The site on this antibiotic biosynthesis monooxygenase from Thermodesulfobacteriota posed a problem of mixed chemistry. Hydrophobic side chains from helices, strands and a loop lay among charged groups and exposed backbone, so an antibody Fv had to cover greasy surface without leaving polar atoms unpaired.

Target sequence: MGKIAVVATMIAKPGKEDALKQELLGLIEPSRADEGCLKYHLHQDQADPTVFVFYENWESKELLDAHLAQPHLKAFGEKAGELLAEPFGVRILDILA

Starting Fv: VH: EVHLVESGGALVKPGGSLKLSCAASGFTLINYQMSWVRQTPDKRLEWVATIQGLLDQTYYPDSVKGQFTISRDNAKNTLYLQMSSLKSEDTAMYYCSIYEFGLHLYWGQGTSVTVSS VL: DVLMTQTPLSLPVSLGDQASISCKSSQSLVISPGNNRLEWYLQKPGQSPKLLVYKASNRASGVPDRFSGSGSGTDFTLKISRVEAEDLGTYYCFQLSYNSLAFGGGTKLEIK

Backbone model:
Amino acid sequence: MGKIAVVATMIAKPGKEDALKQELLGLIEPSRADEGCLKYHLHQDQADPTVFVFYENWESKELLDAHLAQPHLKAFGEKAGELLAEPFGVRILDILA
Amino acid sequence: EVHLVESGGALVKPGGSLKLSCAASGFTLINYQMSWVRQTPDKRLEWVATIQGLLDQTYYPDSVKGQFTISRDNAKNTLYLQMSSLKSEDTAMYYCSIYEFGLHLYWGQGTSVTVSS
Amino acid sequence: DVLMTQTPLSLPVSLGDQASISCKSSQSLVISPGNNRLEWYLQKPGQSPKLLVYKASNRASGVPDRFSGSGSGTDFTLKISRVEAEDLGTYYCFQLSYNSLAFGGGTKLEIK
Repeated sequence: MGKIAVVATMIAKPGKEDALKQELLGLIEPSRADEGCLKYHLHQDQADPTVFVFYENWESKELLDAHLAQPHLKAFGEKAGELLAEPFGVRILDILA
Repeated sequence: EVHLVESGGALVKPGGSLKLSCAASGFTLINYQMSWVRQTPDKRLEWVATIQGLLDQTYYPDSVKGQFTISRDNAKNTLYLQMSSLKSEDTAMYYCSIYEFGLHLYWGQGTSVTVSS
Repeated sequence: DVLMTQTPLSLPVSLGDQASISCKSSQSLVISPGNNRLEWYLQKPGQSPKLLVYKASNRASGVPDRFSGSGSGTDFTLKISRVEAEDLGTYYCFQLSYNSLAFGGGTKLEIK
């Protein structure tokens, strides 16, 4: 299994945009330190401030899975129900170019 | 297209256990929220379990907490519901569902569970 | 937990009538401006529920234009402009959140 890309979309509950932003920003430094992380960028939609997008690259699916089991991801998961309007969308992608 | 096929439904005695399966197939994987929903004989629809995304977090209504366990095997693309200490109130058609992000749920055809003395 | 209150529980009609079904939620279902996480389903006897409307007002593929959903926030309505025999069955409103699902109690549409 080779390098992969991940696009993860999260939608904040109305009024929770800033709270979600702070939690997601808190994931950046620990996630970039996880083995196999090649890119880990957080974005906010310019037109809709409730919409946040991670763009990530990982060395392998196995290293992505290890990252998802880390305490910083589990801690976020425990807060997600209070912050997100709906389940987040995740796409795991082959890098073609 | 997404196809969901439930199996494992049976007649069981009160206090018994049963494990349901839901095989998911489709050309494009994946929305990572999967759920079990049951329809009781009076036709009410009741949510009974959800498993969230890549983080494997699980959620249950109080009515079944500690009684049911949702799990999945991503390699087999299969969702499970382990049921224990079954009661007559658990008699229902059990459906699995998958949420497609930004759209709606997809449903299976259901598997029947009857809990009777 | 979000509670979904659906009325009426039974709706007897003659074919060709208009029908209107109400769904109220205990919490706002707004996910973004103009978008509400609310779905309507029809279940015919012996079948699984079938999607009619998603995001409160979007008809699913293959659903006739006599079905329309409306509403925002906590109050939602499904209307059928001219009931046909194939429309008979039980209607459910439904919402999905991050960690739970909630259904209305159902409305049985049946012939007088």

All structures and effects on binding were computed rather than measured, with each verdict reflecting how a structure prediction model rated the interface. Numbering is sequential along each chain.

At the start, heavy-chain Leu54, Leu55 and Phe101 and light-chain Tyr98 lay against hydrophobic target surface, while heavy-chain Tyr99 and light-chain Arg37 made polar contacts with target Glu86. Each variant was compared with the baseline, the best design up to that point.

## Variant 1: heavy-chain L54N, light-chain Y98K

Heavy-chain Leu54 had rested on target Leu68 and Val90, and light-chain Tyr98 had covered target Ala80, Gly81, Leu84 and Glu86 through Phe88. Replacing both was predicted to weaken binding severely. The Fv could no longer be placed reliably, perhaps because two hydrophobic anchors had turned polar at once.

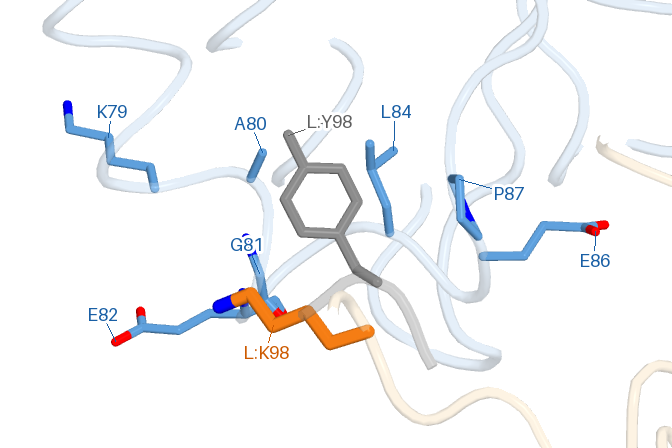
Light-chain Y98K, laid onto the earlier pose near target Ala80, Leu84 and Pro87, with the old side chain gray, the new one orange and target residues blue. Here and below, any dashes link polar atoms that lie close in one sampled model; the discussion ignores those that don't recur across predictions.

## Variant 2: heavy-chain G53Q, light-chain P33R

Neither original residue had kept a consistent hold on the target. The pair was predicted to strengthen binding and entered the baseline. Heavy-chain Gln53 lay against target Phe88 and hydrogen-bonded to its backbone, while light-chain Arg33 formed salt bridges with target Asp45 and Asp48. Either polar match could have outweighed the lost contact between heavy-chain Tyr32 and target Val90.

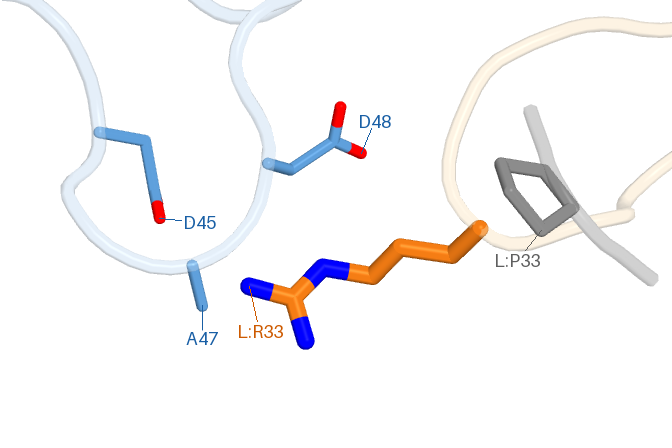
Light-chain P33R beside target Asp45, Ala47 and Asp48.

## Variant 3: heavy-chain Q33H and Q57H

Heavy-chain Gln33 had touched target Pro87, and heavy-chain Gln57 target Gly77 and Glu78. The two histidines were predicted to diminish binding sharply. They kept those contacts, and His57 added a hydrogen bond to the target Lys74 backbone. However, heavy-chain Tyr99 left target Glu86 and Pro87, and heavy-chain Phe101 left target Phe88, suggesting an indirect cost at the centre of the site.

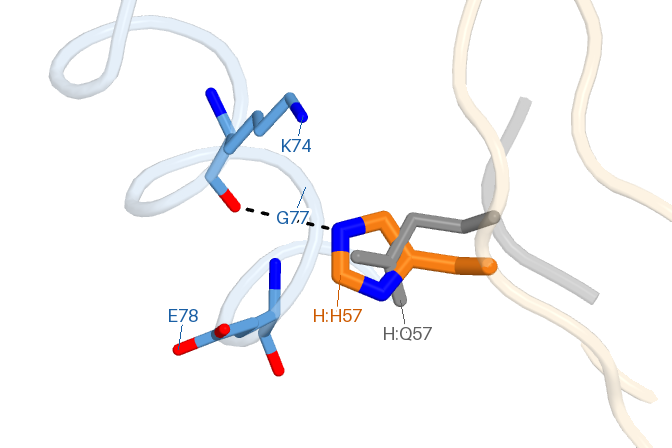
Heavy-chain Q57H near target Lys74, Gly77 and Glu78.

## Variant 4: heavy-chain Q57H, light-chain N99D

Heavy-chain Gln57, on target Gly77 and Glu78, was now changed alongside light-chain Asn99, which had grazed target Gly81. Binding was predicted to weaken greatly. The histidine retained only Gly77, the aspartate still grazed Gly81, and light-chain Ser32 lost target Ile11. These small shifts did not explain so large a drop.

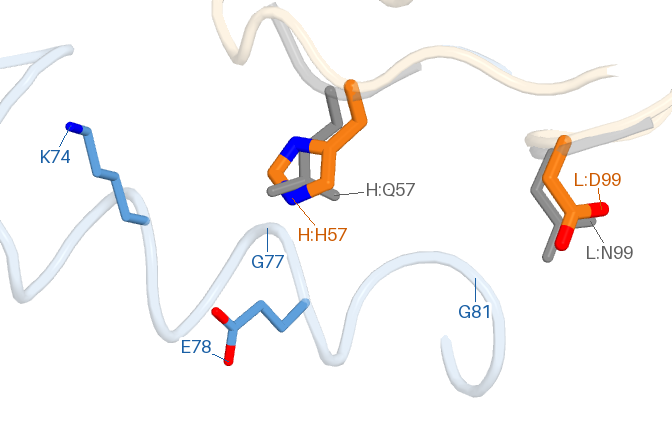
Heavy-chain Q57H and light-chain N99D with target Lys74, Gly77, Glu78 and Gly81.

## Variant 5: heavy-chain I30S and Q57H

Heavy-chain Ile30 had no regular partner, whereas heavy-chain Gln57 lay on target Gly77 and Glu78. This combination was predicted to diminish binding. The serine stayed unengaged and the histidine met only Glu78. Heavy-chain Leu55 gained target Leu68, but light-chain Ser32 lost target Ile11. The repeated losses with Q57H suggested that this baseline preferred glutamine there.

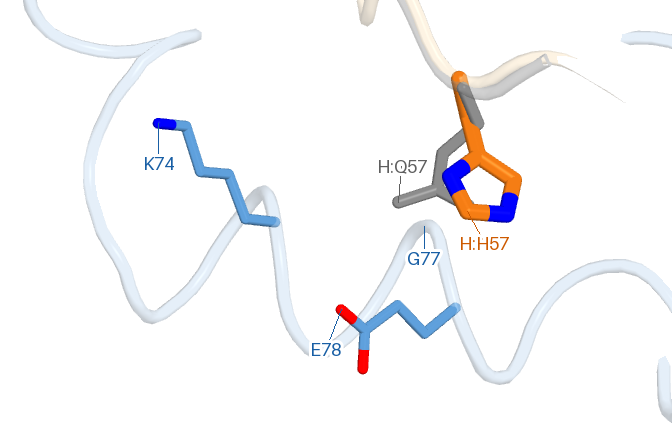
Heavy-chain Q57H alongside target Lys74, Gly77 and Glu78.

## Variant 6: heavy-chain L55Q, light-chain V30P

Heavy-chain Leu55 had nestled against target Leu73 and Phe88, and light-chain Val30 had brushed target Pro14. Together the mutations were predicted to weaken binding substantially. The proline sat more firmly on Pro14, but the glutamine traded hydrophobic packing for a hydrogen bond to the Leu73 backbone, and light-chain Tyr98 also lost Phe88. Uncovering that hydrophobic patch was a plausible cost.

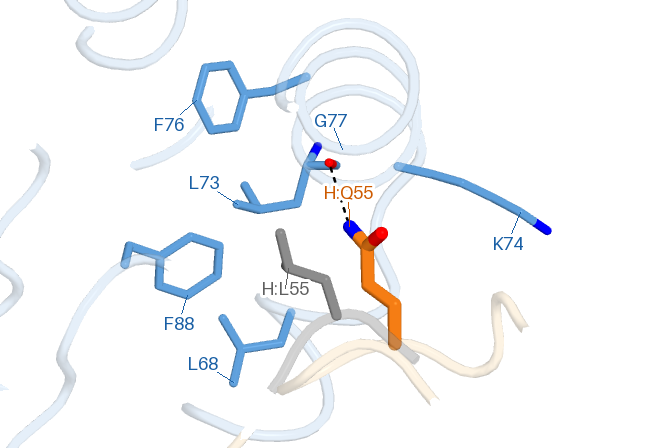
Heavy-chain L55Q among target Leu68, Leu73, Phe76 and Phe88.

## Variant 7: heavy-chain Q53G, light-chain R33N

Heavy-chain Gln53 had held target Phe88, and light-chain Arg33 had paired with target Asp45 and Asp48. Shortening both was predicted to diminish binding. The glycine made no lasting contact, and the asparagine offered a hydrogen bond to Asp48 in place of the salt bridges. A bond from heavy-chain Gln57 to the target Gly77 backbone apparently did not make up for the lost reach and charge.

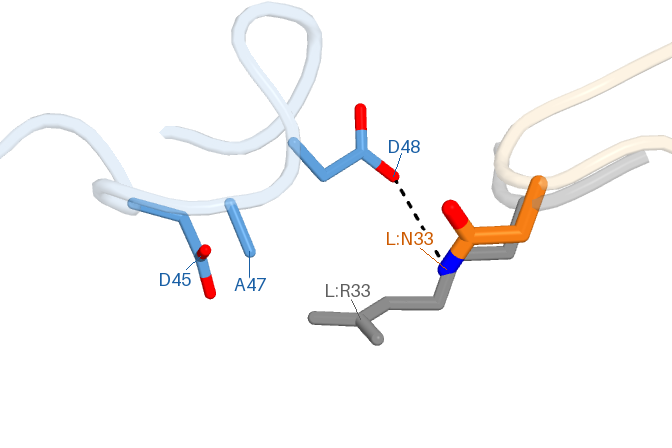
Light-chain R33N near target Asp45, Ala47 and Asp48.

## Variant 8: heavy-chain L54Q and L55P

The adjacent leucines had covered target Leu68, Val90, Leu73 and Phe88. Their replacement was predicted to weaken binding. The glutamine only skimmed Phe88 and the proline only skimmed Leu68, consistent with a patch that needed sizeable nonpolar side chains.

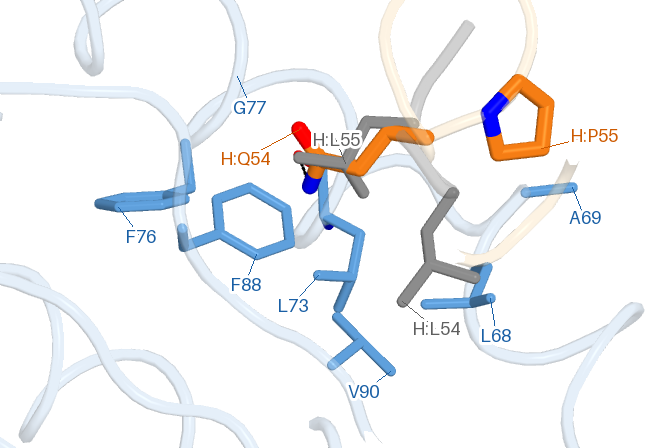
Heavy-chain L54Q and L55P with target Leu68, Leu73, Phe88 and Val90.

## Variant 9: heavy-chain F101R, light-chain S32R

Heavy-chain Phe101 had sat among target Thr9, Ile11, Glu86, Phe88 and Gly89, with light-chain Ser32 also touching Ile11. The arginines were predicted to diminish binding heavily. Heavy-chain Arg101 formed a salt bridge with Glu86 but lost Ile11 and Phe88, light-chain Arg32 made only glancing contacts, and heavy-chain Tyr99 released target Glu86 and Pro87. The new charge pair seemed a poor exchange for aromatic packing.

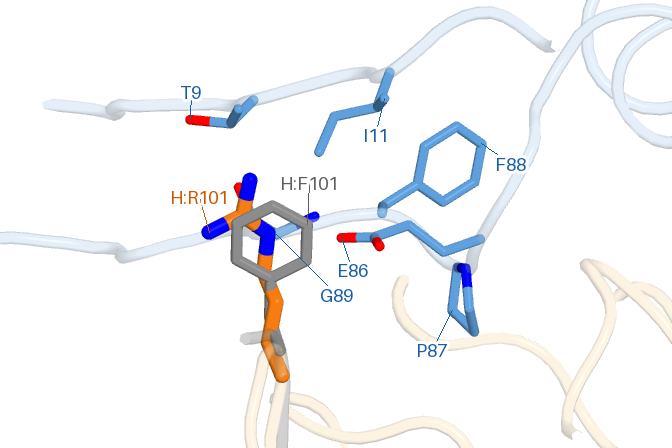
Heavy-chain F101R amid target Thr9, Ile11, Glu86 and Phe88.

## Variant 10: light-chain I31N and N99S

Light-chain Ile31 had leaned on target Ala85, while light-chain Asn99 had just reached target Gly81. Predicted binding fell steeply. Neither replacement stayed in contact, and light-chain Ser32 exchanged target Ile11 for a hydrogen bond to target Thr50. The small hydrophobic contact at Ala85 may have helped seat this light-chain loop.

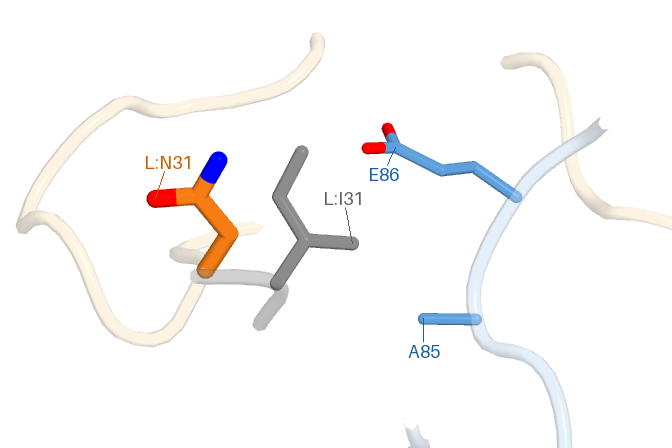
Light-chain I31N beside target Ala85 and Glu86.

## Variant 11: heavy-chain Q33H, light-chain N99D

Heavy-chain Gln33 had rested on target Pro87, and light-chain Asn99 at the fringe of target Gly81. This pairing was predicted to boost binding, and both mutations were carried forward. The histidine kept Pro87 and the aspartate settled onto Gly81. Heavy-chain Gln53 gained Pro87, and heavy-chain Gln52 took over target Gly77 from heavy-chain Gln57, hydrogen-bonding to its backbone.

These gains apparently outweighed heavy-chain Leu55 leaving target Phe88 and light-chain Ser32 leaving target Ile11. Each mutation had earlier fared badly alongside heavy-chain Q57H, so a losing pair did not rule out its members.

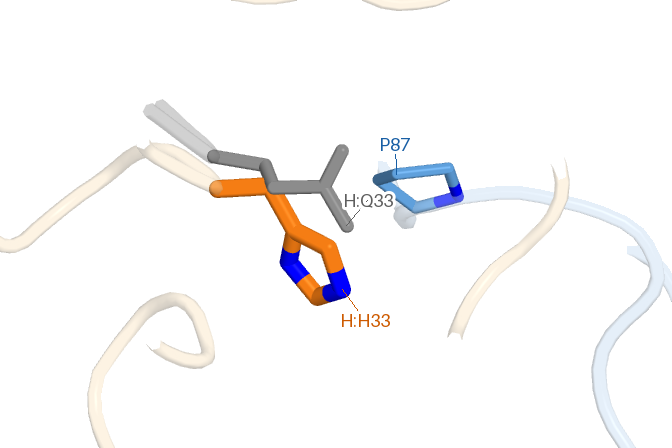
Heavy-chain Q33H next to target Pro87.

## Variant 12: heavy-chain I30S and Q57H

In the updated baseline, heavy-chain Ile30 still lacked a partner, and heavy-chain Gln57 only brushed target Gly77 and Glu78. The same mutations as in variant 5 were now predicted to strengthen binding, and they joined the baseline. The histidine packed against Glu78 while the serine remained free. With heavy-chain Gln52 holding Gly77, position 57 may have become easier to change, although the two mutations' contributions were not separated.

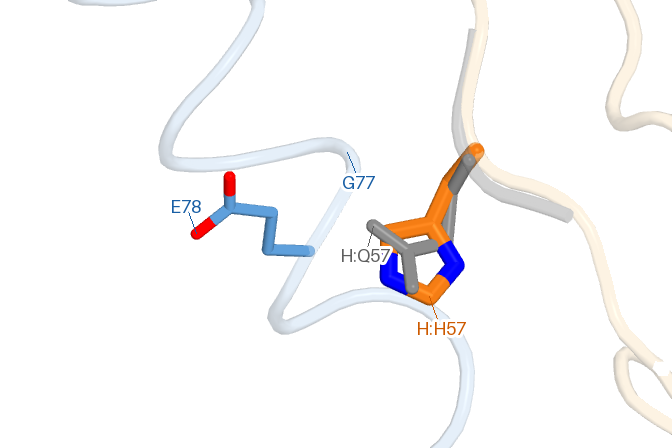
Heavy-chain Q57H beside target Gly77 and Glu78.

## Variant 13: heavy-chain F101Q, light-chain R33K

Heavy-chain Phe101 had retained target Thr9, Ile11, Glu86, Phe88 and Gly89, while light-chain Arg33 by now simply lay against target Asp48. The variant was predicted to weaken binding. The lysine kept Asp48, and the glutamine hydrogen-bonded to Glu86 and the target backbone at Thr9, Pro87 and Gly89, but lost Ile11. Other heavy-chain contacts lapsed, including the Asp56 salt bridge to target Lys74. The added hydrogen bonds may not have repaid the cost of burying an amide.

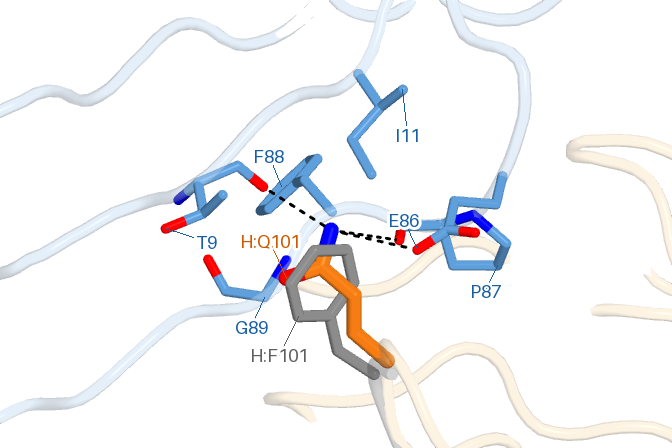
Heavy-chain F101Q among target Thr9, Ile11, Glu86, Pro87 and Gly89.

## Variant 14: heavy-chain L54A and F101V

Heavy-chain Leu54 had touched target Leu68, Phe88 and Val90, and heavy-chain Phe101 had spanned the target surface from Thr9 and Ile11 to Gly89. The smaller side chains were predicted to diminish binding drastically. The alanine kept only Phe88, and the valine scarcely reached target Arg91. Despite new backbone hydrogen bonds elsewhere, hydrophobicity without enough bulk appeared insufficient.

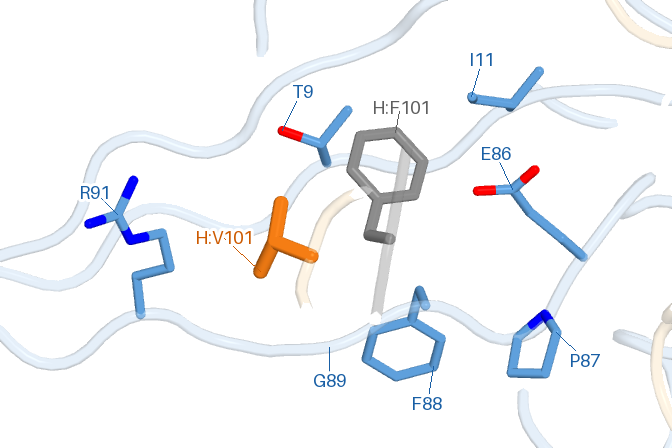
Heavy-chain F101V with target Thr9, Ile11, Phe88 and Arg91.

## Variant 15: heavy-chain Q53N and D56E

Heavy-chain Gln53 had contacted target Pro87 and bonded to the target Phe88 backbone, and heavy-chain Asp56 had paired with target Lys74. Although conservative, the mutations were predicted to weaken binding greatly. No dependable model of the complex emerged. Side-chain length may have mattered, since one residue lost a methylene group and the other gained one.

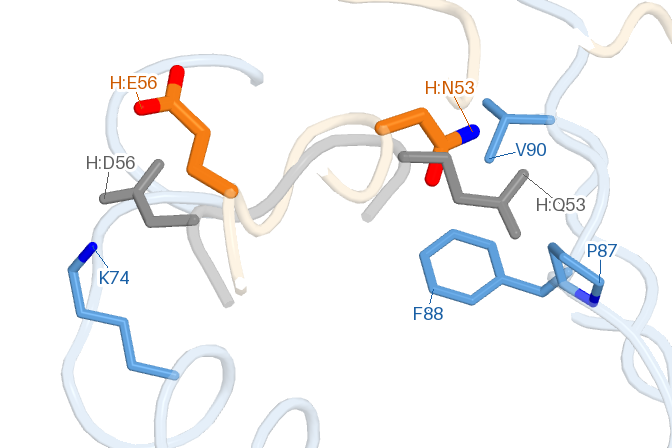
Heavy-chain Q53N and D56E with target Lys74, Pro87, Phe88 and Val90.

## Variant 16: heavy-chain Y59W, light-chain I31S

Heavy-chain Tyr59 had skirted target Gly77 and Gly81, and light-chain Ile31 had rested on target Ala85. These changes were predicted to diminish binding sharply. The tryptophan found no stable partner, the serine grazed target Asp48, and the Fv shifted. Heavy-chain Thr28 and Asn31 bonded to target Asp65, while heavy-chain Gln52, Gln53 and Leu54 lost packing. Either the added bulk or the missing Ala85 contact could have unseated it.

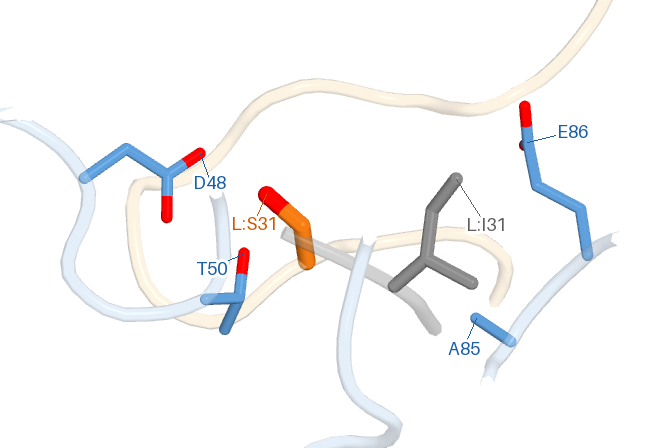
Light-chain I31S near target Asp48, Thr50, Ala85 and Glu86.

## The resulting design

Variant 12 was the best overall, with far stronger predicted binding than the start and a confidently modelled interface. It carried heavy-chain I30S, Q33H, G53Q and Q57H, plus light-chain P33R and N99D.

Final Fv: VH: EVHLVESGGALVKPGGSLKLSCAASGFTLSNYHMSWVRQTPDKRLEWVATIQQLLDHTYYPDSVKGQFTISRDNAKNTLYLQMSSLKSEDTAMYYCSIYEFGLHLYWGQGTSVTVSS VL: DVLMTQTPLSLPVSLGDQASISCKSSQSLVISRGNNRLEWYLQKPGQSPKLLVYKASNRASGVPDRFSGSGSGTDFTLKISRVEAEDLGTYYCFQLSYDSLAFGGGTKLEIK

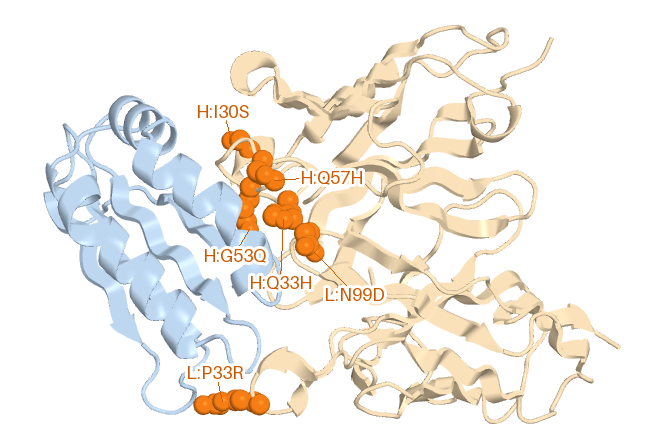
The final complex, with the target pale blue, the binder pale orange and side chains that differ from the start as orange spheres.

## What the predictions favored

Mutations always came in pairs, so preferences at single positions remained inferences. The predictions favored large hydrophobic side chains around target Pro87 and Phe88: leucines at heavy-chain 54 and 55 facing target Leu68, Leu73 and Val90, phenylalanine at heavy-chain 101 reaching target Ile11, and tyrosine at light-chain 98. Light-chain Ile31 extended this cover to target Ala85, and heavy-chain His33 and light-chain Leu96 met Pro87.

Around that core, they favored polar side chains of suitable reach. Heavy-chain Gln52 and Gln53 bonded to the target backbone at Gly77 and Phe88, heavy-chain Tyr99 to target Glu86, and heavy-chain Asp56 to target Lys74, while light-chain Arg33 faced target Asp48. Histidine at heavy-chain 57 was favored only with heavy-chain I30S, after heavy-chain Q33H and light-chain N99D were in place.

The changes to avoid, on these predictions, were shrinking the hydrophobic anchors, trading them for extra hydrogen bonds or salt bridges, and altering the length of polar side chains that already reached their partners.